# Minibinder design against a Uma2 family endonuclease

This site on a Uma2 family endonuclease from Gammaproteobacteria posed a mixed chemical problem. Tyrosines and aliphatic side chains lay among charged groups and exposed backbone, so a binder had to cover nonpolar surface while supplying partners for the polar atoms it buried.

Target sequence: MASAVRNLDEPICEEAYLELEKQTDIRHEYIDGYVYAMVGGSFNHGRITQNLARKIGNYLEGKPCEVFAESTKVKMPMPYGRSNYVYPDVVVDCSVNKAEDNTLTTPVIVVEVLSKSTHYRDKVTKRHLYQQIETLQEYVLVEQDVVEVIIRRRRSNWISEEFFLGDSVTFESINLTLTVADIYDRVQNEEMADWLAQKTPDANNG

Starting minibinder, 79 residues: MEEELEEILAGLNEEEAEEVRAFIEALAEAASNDLQSEEGYEVFKQAHKLSDAIDEADGDSEKLLKAVKKLKREAEEKK

Folding the sequences together gives this model.
């Protein structure tokens, strides 16, 4: 579930949204009354998501926090409005969750892999909503067509930090450091191709 | 201001581009600091509509300008 496309031009109430979710096989995000149908992502979207889920999941073995990467719903309540419901690409949650639960309210890390159709919604709208979640420590955006990881952290009052090939990224809330190259393993874009060619020149010249 | 947005704004004359830029920046600042009030929530709603308008414009400078002017009128009517 890589991106969400606006499904209705008119907003609906939260109760109607929840009923819609029971009646369809397609998941929907719900933001400020508007409903967005989730659609499949690119292979690169899936590669980034899987790389993060695998690396974070392996690190978290035996620890209280866990990682979710398969269409896990996050609820974001508002003091002056209706709750919002989203499906981030990767979520880390450190609370005790019951097996019958299907909605997180206490994420510690949220990762969105950017697509063209939701680029500003993720960068602006969702950022503001996520910042209201008291448990959230890091909001992470990962570009697909270029190699860029953006992290905003609660401790810095959400100042943007950008990371590129050659850099390491630390998820401070769980004390995990990954290289940007780890996050983009197997991703096929021009920057990765150029970087790999420089690392293995004999293979490319041979 | 993001380079990608500035590329879209380059399709407008300087006065129009500044109008759009100023509106986007004012909304981003207001929305980031105040979701705990009804007034702050209303600003967030405008920022959300703007974010969708930017994505829907898909690089079309004139579509973005029209959307910003519409959102500005709506914001002024609430005053």
């Amino acid at each position: 579930m890589a991106s969400a496309v606006r499904n209705l031009d008119e907003p609906i109430c939260e109760e109607a949204y929840l009923e819609l979710e029971k009646q369809t096989d397609i998941r929907h995000e719900y933001i400020d009354g508007y409903v967005y149908a989730m659609v499949g992502g690119s292979f690169n979207h899936g590669r980034i998501t899987q790389n993060l889920a695998r690396k974070i999941g392996n690190y978290l073995e035996g620890k209280p926090c866990e990682v979710f990467a398969e269409s896990t719903k996050v609820k974001m309540p508002m003091p002056y409005g209706r709750s919002n419901y989203v499906y981030p690409d990767v979520v880390v949650d450190c609370s005790v969750n019951k097996a019958e639960d299907n909605t997180l309210t206490t994420p510690v890390i949220v990762v969105e892999v950017l697509s063209k159709s939701t680029h500003y919604r993720d960068k602006v709208t969702k950022r503001h909503l996520y910042q209201q979640i008291e448990t959230l420590q890091e909001y992470v955006l990962v570009e697909q067509d270029v190699v860029e990881v953006i992290i905003r952290r609660r401790r810095s009052n959400w100042i943007s930090e950008e990371f590129f090939l050659g850099d390491s990224v630390t998820f401070e809330s769980i004390n995990l450091t990954l290289t940007v190259a780890d996050i983009y393993d197997r991703v096929q874009n021009e920057e990765m191709a150029d970087w790999l060619a420089q690392k293995t020149p004999d293979a490319n010249n041979g | 201001m993001e380079e990608e947005l500035e590329e879209i704004l380059a399709g407008l004359n300087e006065e129009e581009a500044e109008e759009v830029r100023a509106f986007i920046e004012a909304l981003a600042e207001a929305a980031s600091n105040d979701l705990q009030s009804e007034e702050g929530y209303e600003v967030f709603k405008q920022a959300h509509k703007l974010s969708d308008a930017i994505d829907e414009a898909d690089g079309d400078s004139e579509k973005l300008l029209k959307a910003v002017k519409k959102l500005k009128r709506e914001a002024e009517e609430k005053k």

All structures and binding effects described here were computed, and none was measured experimentally. Each round mutated the reference, meaning the best binder up to that point.

Round 1. Ala28→Glu in helix 2 and Asn33→Phe in the following loop replaced binder residues that had no consistent contact with the target. The pair scored above the starting design and became the reference. Phe33 rested against target His128, while Glu28 grazed target Tyr120 and Val124. The added aromatic packing may have helped, but neither mutation was tested alone.

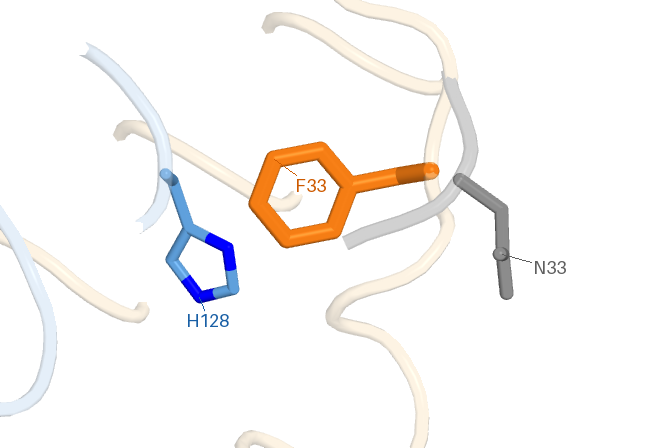
Asn33→Phe beside target His128, with the old side chain in gray, the new one in orange and the target residue in blue. These views use one predicted model apiece and draw its polar contacts as dashes; the text goes by what most predictions agree on, which may be fewer bonds.

Round 2. Ala47→Ile enlarged a helix 3 residue that lightly touched target Val124 and Thr125. It was predicted to be beneficial and was carried forward. The isoleucine kept those light contacts and just reached target His128, probably filling space against the target helix better than a methyl group had.

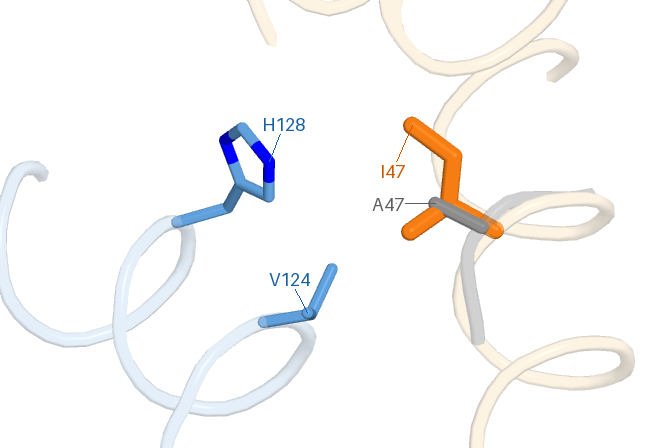
Ala47→Ile with target Val124 and His128.

Round 3. Ser51→Ala and Asp52→Ser were made together. Ser51 had lain against target Tyr120 and hydrogen-bonded to target Thr125, while Asp52 had a hydrogen bond to target Tyr36 and a salt bridge to target Arg121. The calculation disfavored the pair. Ala51 kept only the packing, and Ser52 scarcely reached either partner, so the lost polar bonds were the likely cost.

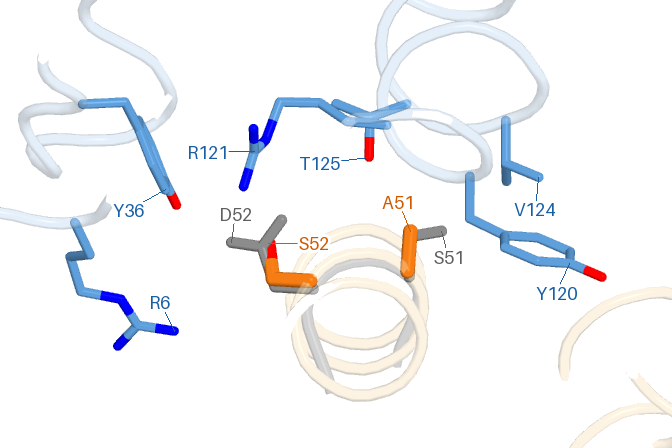
Ser51→Ala and Asp52→Ser with target Tyr36, Tyr120, Arg121 and Thr125.

Round 4. Leu5→Trp changed a helix 1 residue that brushed target Tyr120. Alongside it, Asp55→Asn changed a helix 3 residue that hydrogen-bonded to the backbone of target His119, Tyr120 and Arg121. This design scored far below the reference. Trp5 made no lasting contact, and Asn55 bonded to the backbone of target Ser117 instead. Aspartate suits the free NH groups at the start of a helix, so losing this cap plausibly contributed.

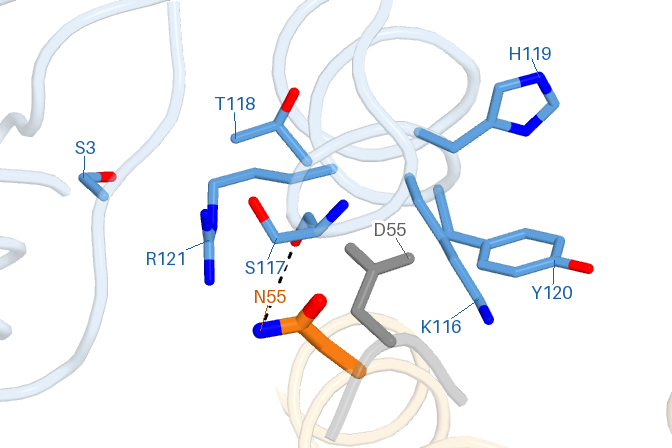
Asp55→Asn with target Ser117, Thr118, His119, Tyr120 and Arg121.

Round 5. Phe33→Leu was paired with Phe44→Met. Phe33 no longer touched the target consistently, whereas Phe44 in helix 3 sat against target Asp32, Met78, Thr125, His128 and Leu129. The mutations were expected to reduce affinity sharply. Met44 retained only target His128 and Leu129, and Leu33 made no stable contact, suggesting that a flexible chain covered the patch at position 44 less well than a broad ring.

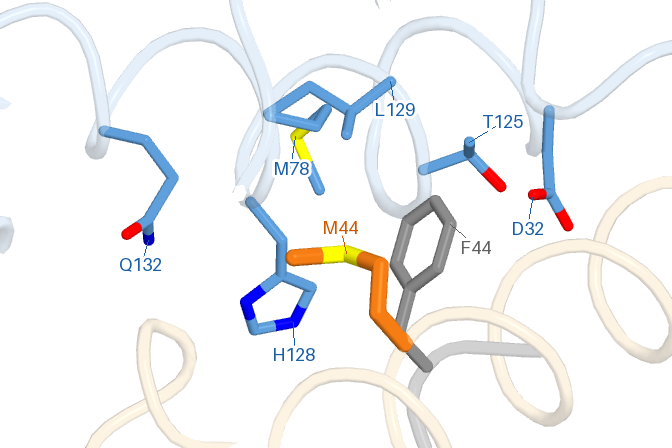
Phe44→Met with target Asp32, Met78, Thr125, His128 and Leu129.

Round 6. Lys49→Arg and Asp52→Glu both preserved charge in helix 3. Lys49 had grazed target Tyr34, and Asp52 had bonded to target Tyr36 and Arg121. The pair was predicted to be harmful. Arg49 lost contact, while Glu52 leaned on target Tyr36 without the hydrogen bond or salt bridge. The extra methylene probably misplaced the carboxylate.

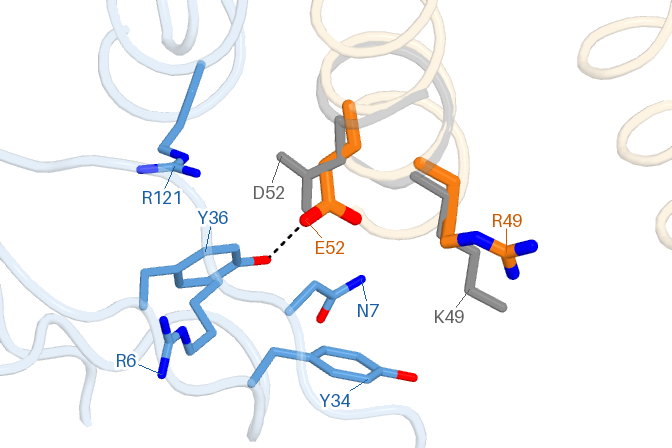
Lys49→Arg and Asp52→Glu with target Tyr34, Tyr36 and Arg121.

Round 7. Glu2→Asp shortened a residue near the binder's N terminus that touched target Tyr120 and formed a salt bridge with target Lys123. Ile24→Tyr replaced a helix 2 residue with no regular target contact. The calculation favored the pair, which became the reference. Asp2 traded the salt bridge for a hydrogen bond to target Tyr120, and binder Tyr24 and Glu4 packed against the same ring. Enclosing that tyrosine more fully may explain the gain, though each mutation's share was unknown.

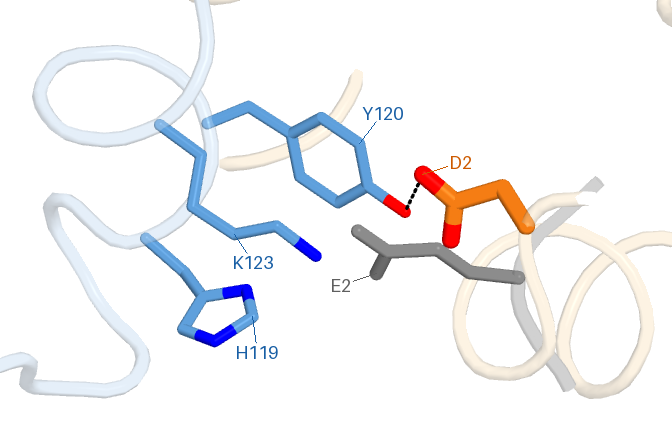
Glu2→Asp with target His119, Tyr120 and Lys123.

Round 8. Asp2→Glu reverted the residue bonded to target Tyr120, and His48→Lys replaced a helix 3 ring that contacted target Ile31, Tyr34 and Thr125 and hydrogen-bonded to target Tyr36. The result scored below the reference. Glu2 regained its salt bridge but gave up its hydrogen bond. Lys48 kept the histidine's partners but brought positive charge near target Arg6. Either the lost bond or repulsion could have been responsible.

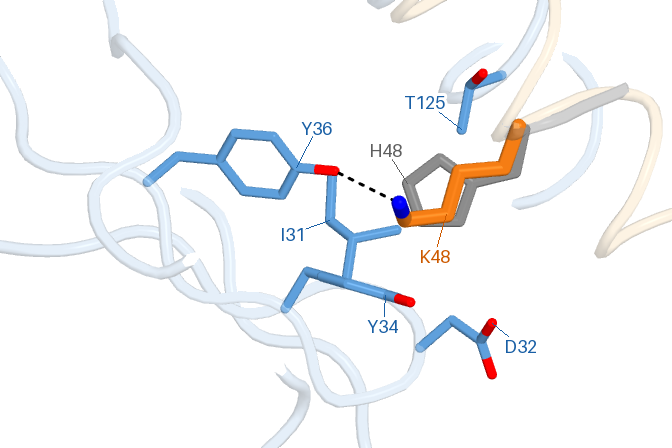
His48→Lys with target Ile31, Asp32, Tyr34, Tyr36 and Thr125.

Round 9. Glu38→Pro and Ile47→Arg altered helix 3, where Glu38 had skimmed target Tyr80 and Ile47 had lightly met target Val124, Thr125 and His128. Together they were predicted to be strongly deleterious. Pro38 kept its slight contact, and Arg47 pressed against target Val124 and hydrogen-bonded to target His128, but binder Ser51 lost its bond to target Thr125. A bulky charge in a snug space, or proline disturbing the helix, may have outweighed the new bond.

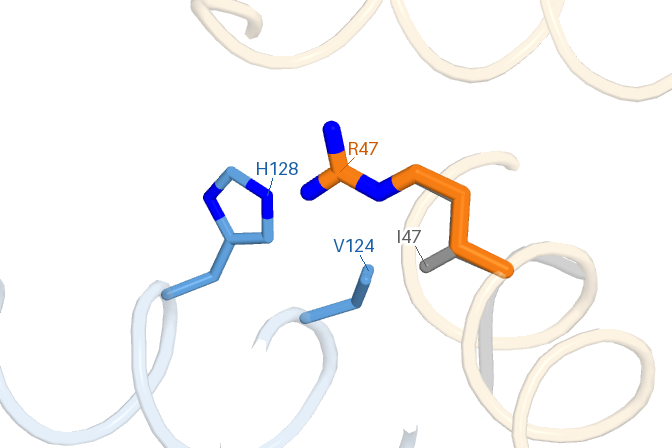
Ile47→Arg with target Val124 and His128.

Round 10. Val43→Ile changed a helix 3 residue with no persistent target contact. It was predicted to be neutral and was not kept. Ile43 also stayed clear of the target, which probably explained the indifference.

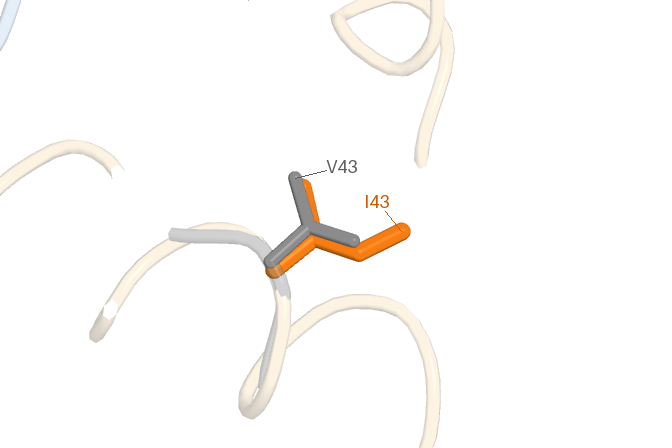
Val43→Ile, with no target residue near enough to draw.

Round 11. Glu28→Ala and Phe44→His were combined. Glu28 by then formed a salt bridge with target Arg127, and Phe44 covered target Asp32, Met78, Thr125 and Leu129. The pair was expected to reduce affinity. Ala28 lost the bridge, while His44 hydrogen-bonded to target Asp32 but packed only against target Leu129. The new bond apparently did not repay the combined losses.

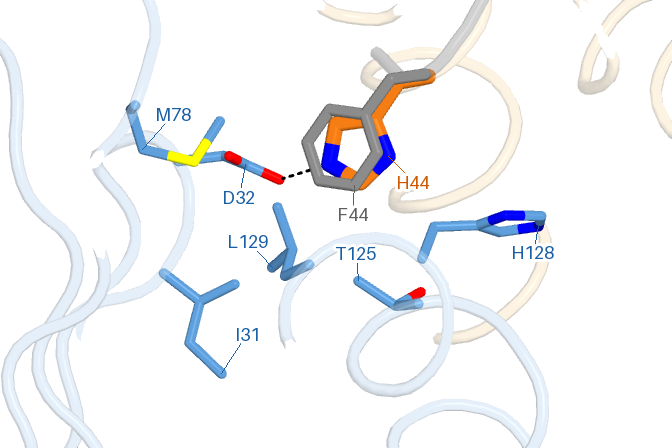
Phe44→His with target Asp32, Met78, Thr125 and Leu129.

Round 12. Phe44→His was next paired with Asp55→His, changing both the ring beside target Met78 and Leu129 and the carboxylate on the backbone of target His119 to Arg121. The calculation strongly disfavored this design. His44 again bonded to target Asp32 and lost target Met78, and His55 merely rested on target Ser117. As in round 4, a large predicted loss accompanied removal of the helix cap, pointing to Asp55 without isolating it.

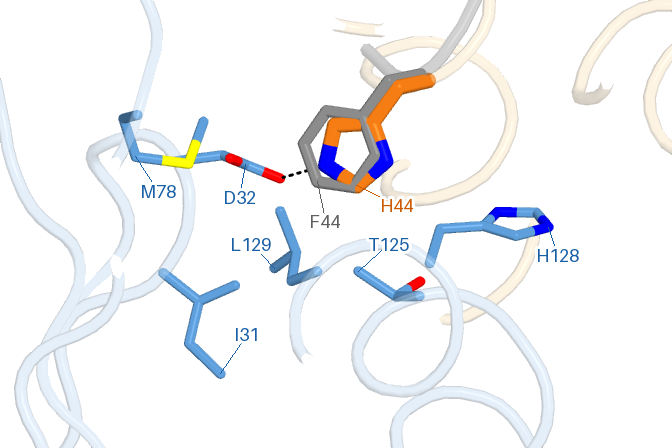
Phe44→His with target Ile31, Asp32, Met78, Thr125 and Leu129.

Round 13. Gly40→Glu added a side chain at a helix 3 position that had no steady partner on the target. It scored below the reference. Glu40 found no partner either, but neighboring binder Tyr41 lost its packing against target Asp32, Pro79 and Tyr80. The effect may have been indirect, although other contacts were gained and the cause remained unclear.

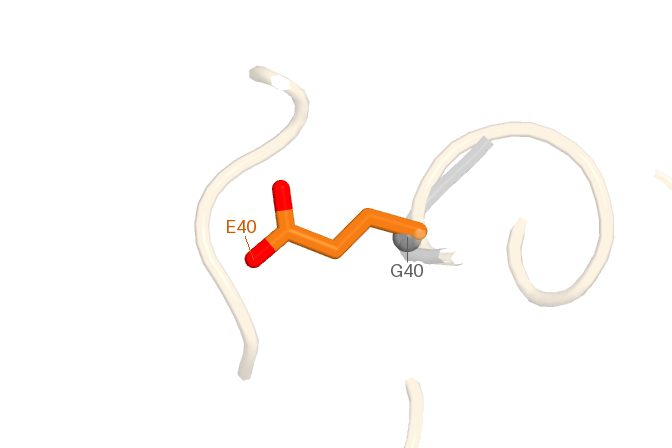
Gly40→Glu, with no target residue near enough to draw.

Round 14. His48→Trp enlarged the ring that sat among target Ile31, Tyr34 and Thr125 and bonded to target Tyr36. This single mutation was predicted to be very harmful. Trp48 kept the hydrogen bond but left target Tyr34 and reached target Arg121, Lys126 and Leu129. Elsewhere, binder Asp2 and Leu5 lost their hydrogen bonds to target Tyr120, and binder Glu28 lost its salt bridge. The indole probably shifted how the whole binder sat.

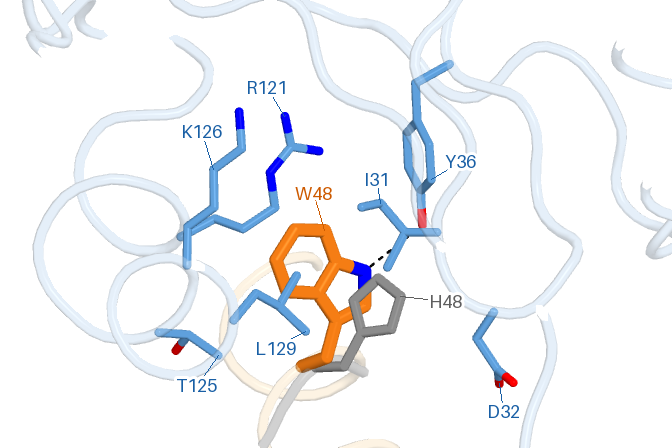
His48→Trp with target Ile31, Tyr36, Arg121, Thr125, Lys126 and Leu129.

Round 15. His48→Tyr and Ser51→Asn replaced the hydrogen-bond partners of target Tyr36 and Thr125, respectively. The combination was disfavored by the calculation. Tyr48 bonded to target Asp32 instead, and Asn51 lay against target Tyr120 and Val124 without a hydrogen bond. The larger side chains seemed unable to reproduce the original polar geometry.

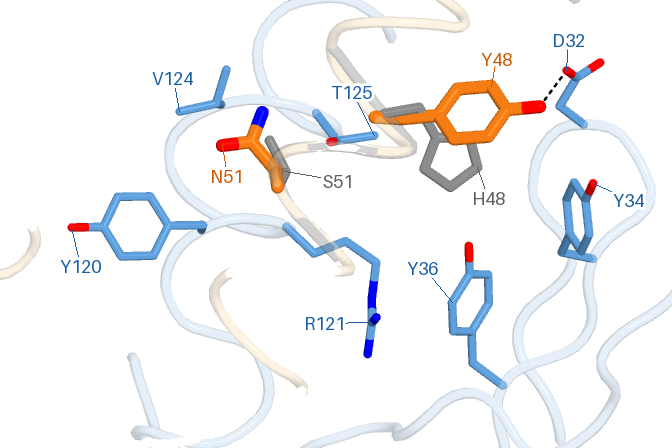
His48→Tyr and Ser51→Asn with target Asp32, Tyr36, Tyr120, Val124 and Thr125.

Round 16. Glu56→Ala trimmed a helix 3 residue that had formed a salt bridge with target Arg6 at the start but had no stable contact in the reference. The mutation was predicted to be harmless, with no gain, and the reference stood. Ala56 made no contact either, suggesting that the acid was dispensable.

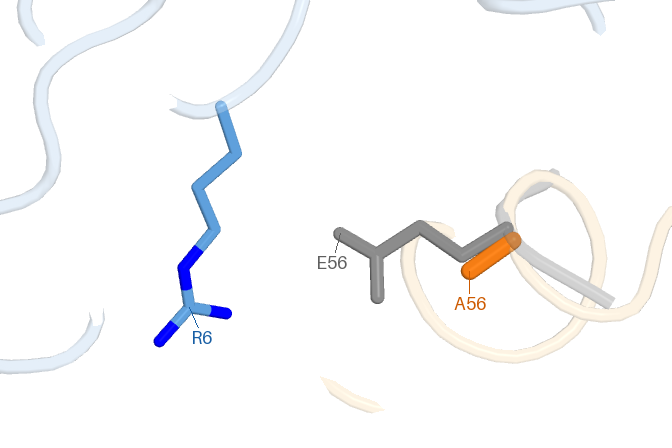
Glu56→Ala with target Arg6.

Round 17. Glu4→Gln changed a helix 1 residue lying against target His119 and Tyr120, and Leu35→Ile changed a loop residue touching target Gln132. The design scored about level with the reference and was not adopted. Both residues kept their packing, and Gln4 added a hydrogen bond to the backbone of target Lys116. That bond may have done little more than replace one with water.

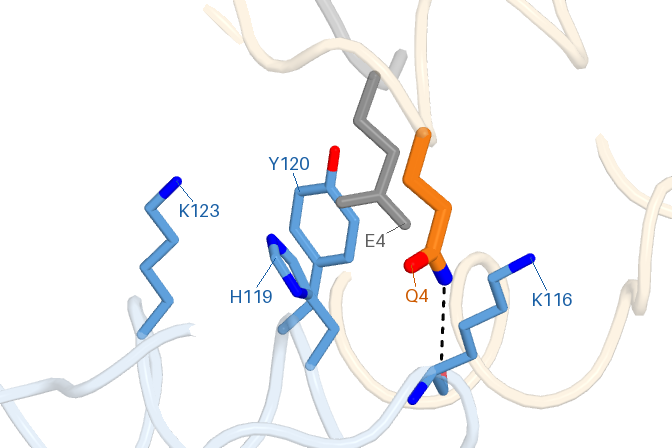
Glu4→Gln with target Lys116, His119 and Tyr120.

Round 18. Asp2→Trp and Asp52→Tyr put aromatic rings in place of acids, the first bonded to target Tyr120 and the second to target Tyr36 and Arg121. They were expected to reduce affinity greatly. Trp2 only brushed target Tyr120, and Tyr52 lay against target Leu8 and Tyr36. Added bulk apparently could not substitute for the lost polar bonds.

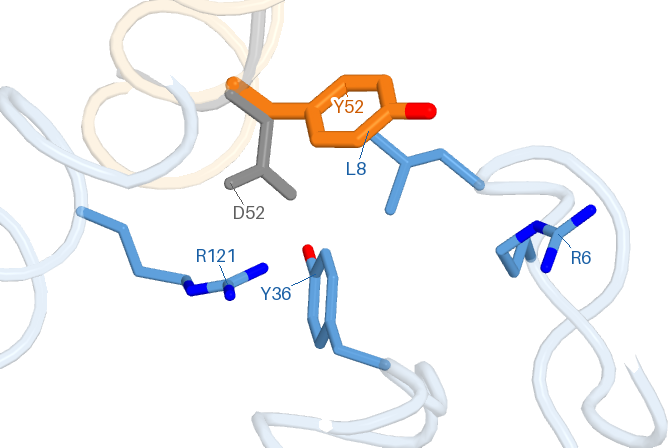
Asp52→Tyr with target Arg6, Leu8, Tyr36 and Arg121.

The best design overall was the reference set in round 7, carrying Glu2→Asp, Ile24→Tyr, Ala28→Glu, Asn33→Phe and Ala47→Ile. It scored far above the starting design, and its interface was predicted with confidence.

Final sequence: MDEELEEILAGLNEEEAEEVRAFYEALEEAASFDLQSEEGYEVFKQIHKLSDAIDEADGDSEKLLKAVKKLKREAEEKK

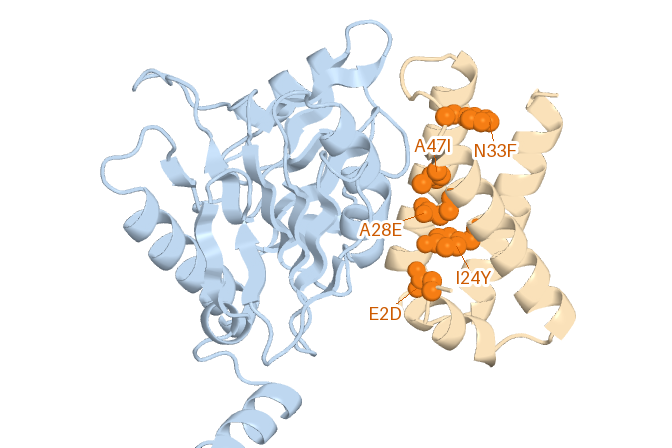
The final complex, with the target in pale blue, the binder in pale orange and the side chains that differ from the start as orange spheres.

The predictions favored an interface carried by binder helix 3. That meant a broad nonpolar ring at Phe44, a compact hydrogen-bonding ring at His48, a small hydroxyl at Ser51, and short carboxylates at Asp52, for target Tyr36 and Arg121, and at Asp55, to cap the target helix. Of these, only His48 was mutated alone, so the other preferences were inferred from pairs. Binder Tyr41 made extensive contact with target Asp32 and the stretch from Met78 to Arg82, but was never varied.

The predicted gains came from around this core: a medium-sized aliphatic side chain at position 47, Asp2 with Tyr24 around target Tyr120, and Glu28 with Phe33 near target Arg127 and His128. The calculation disfavored designs that resized or neutralized binder Asp52 or Asp55, replaced Phe44 with methionine or histidine, put a larger ring or a lysine at position 48, placed glutamate at position 40, or combined Arg47 with Pro38.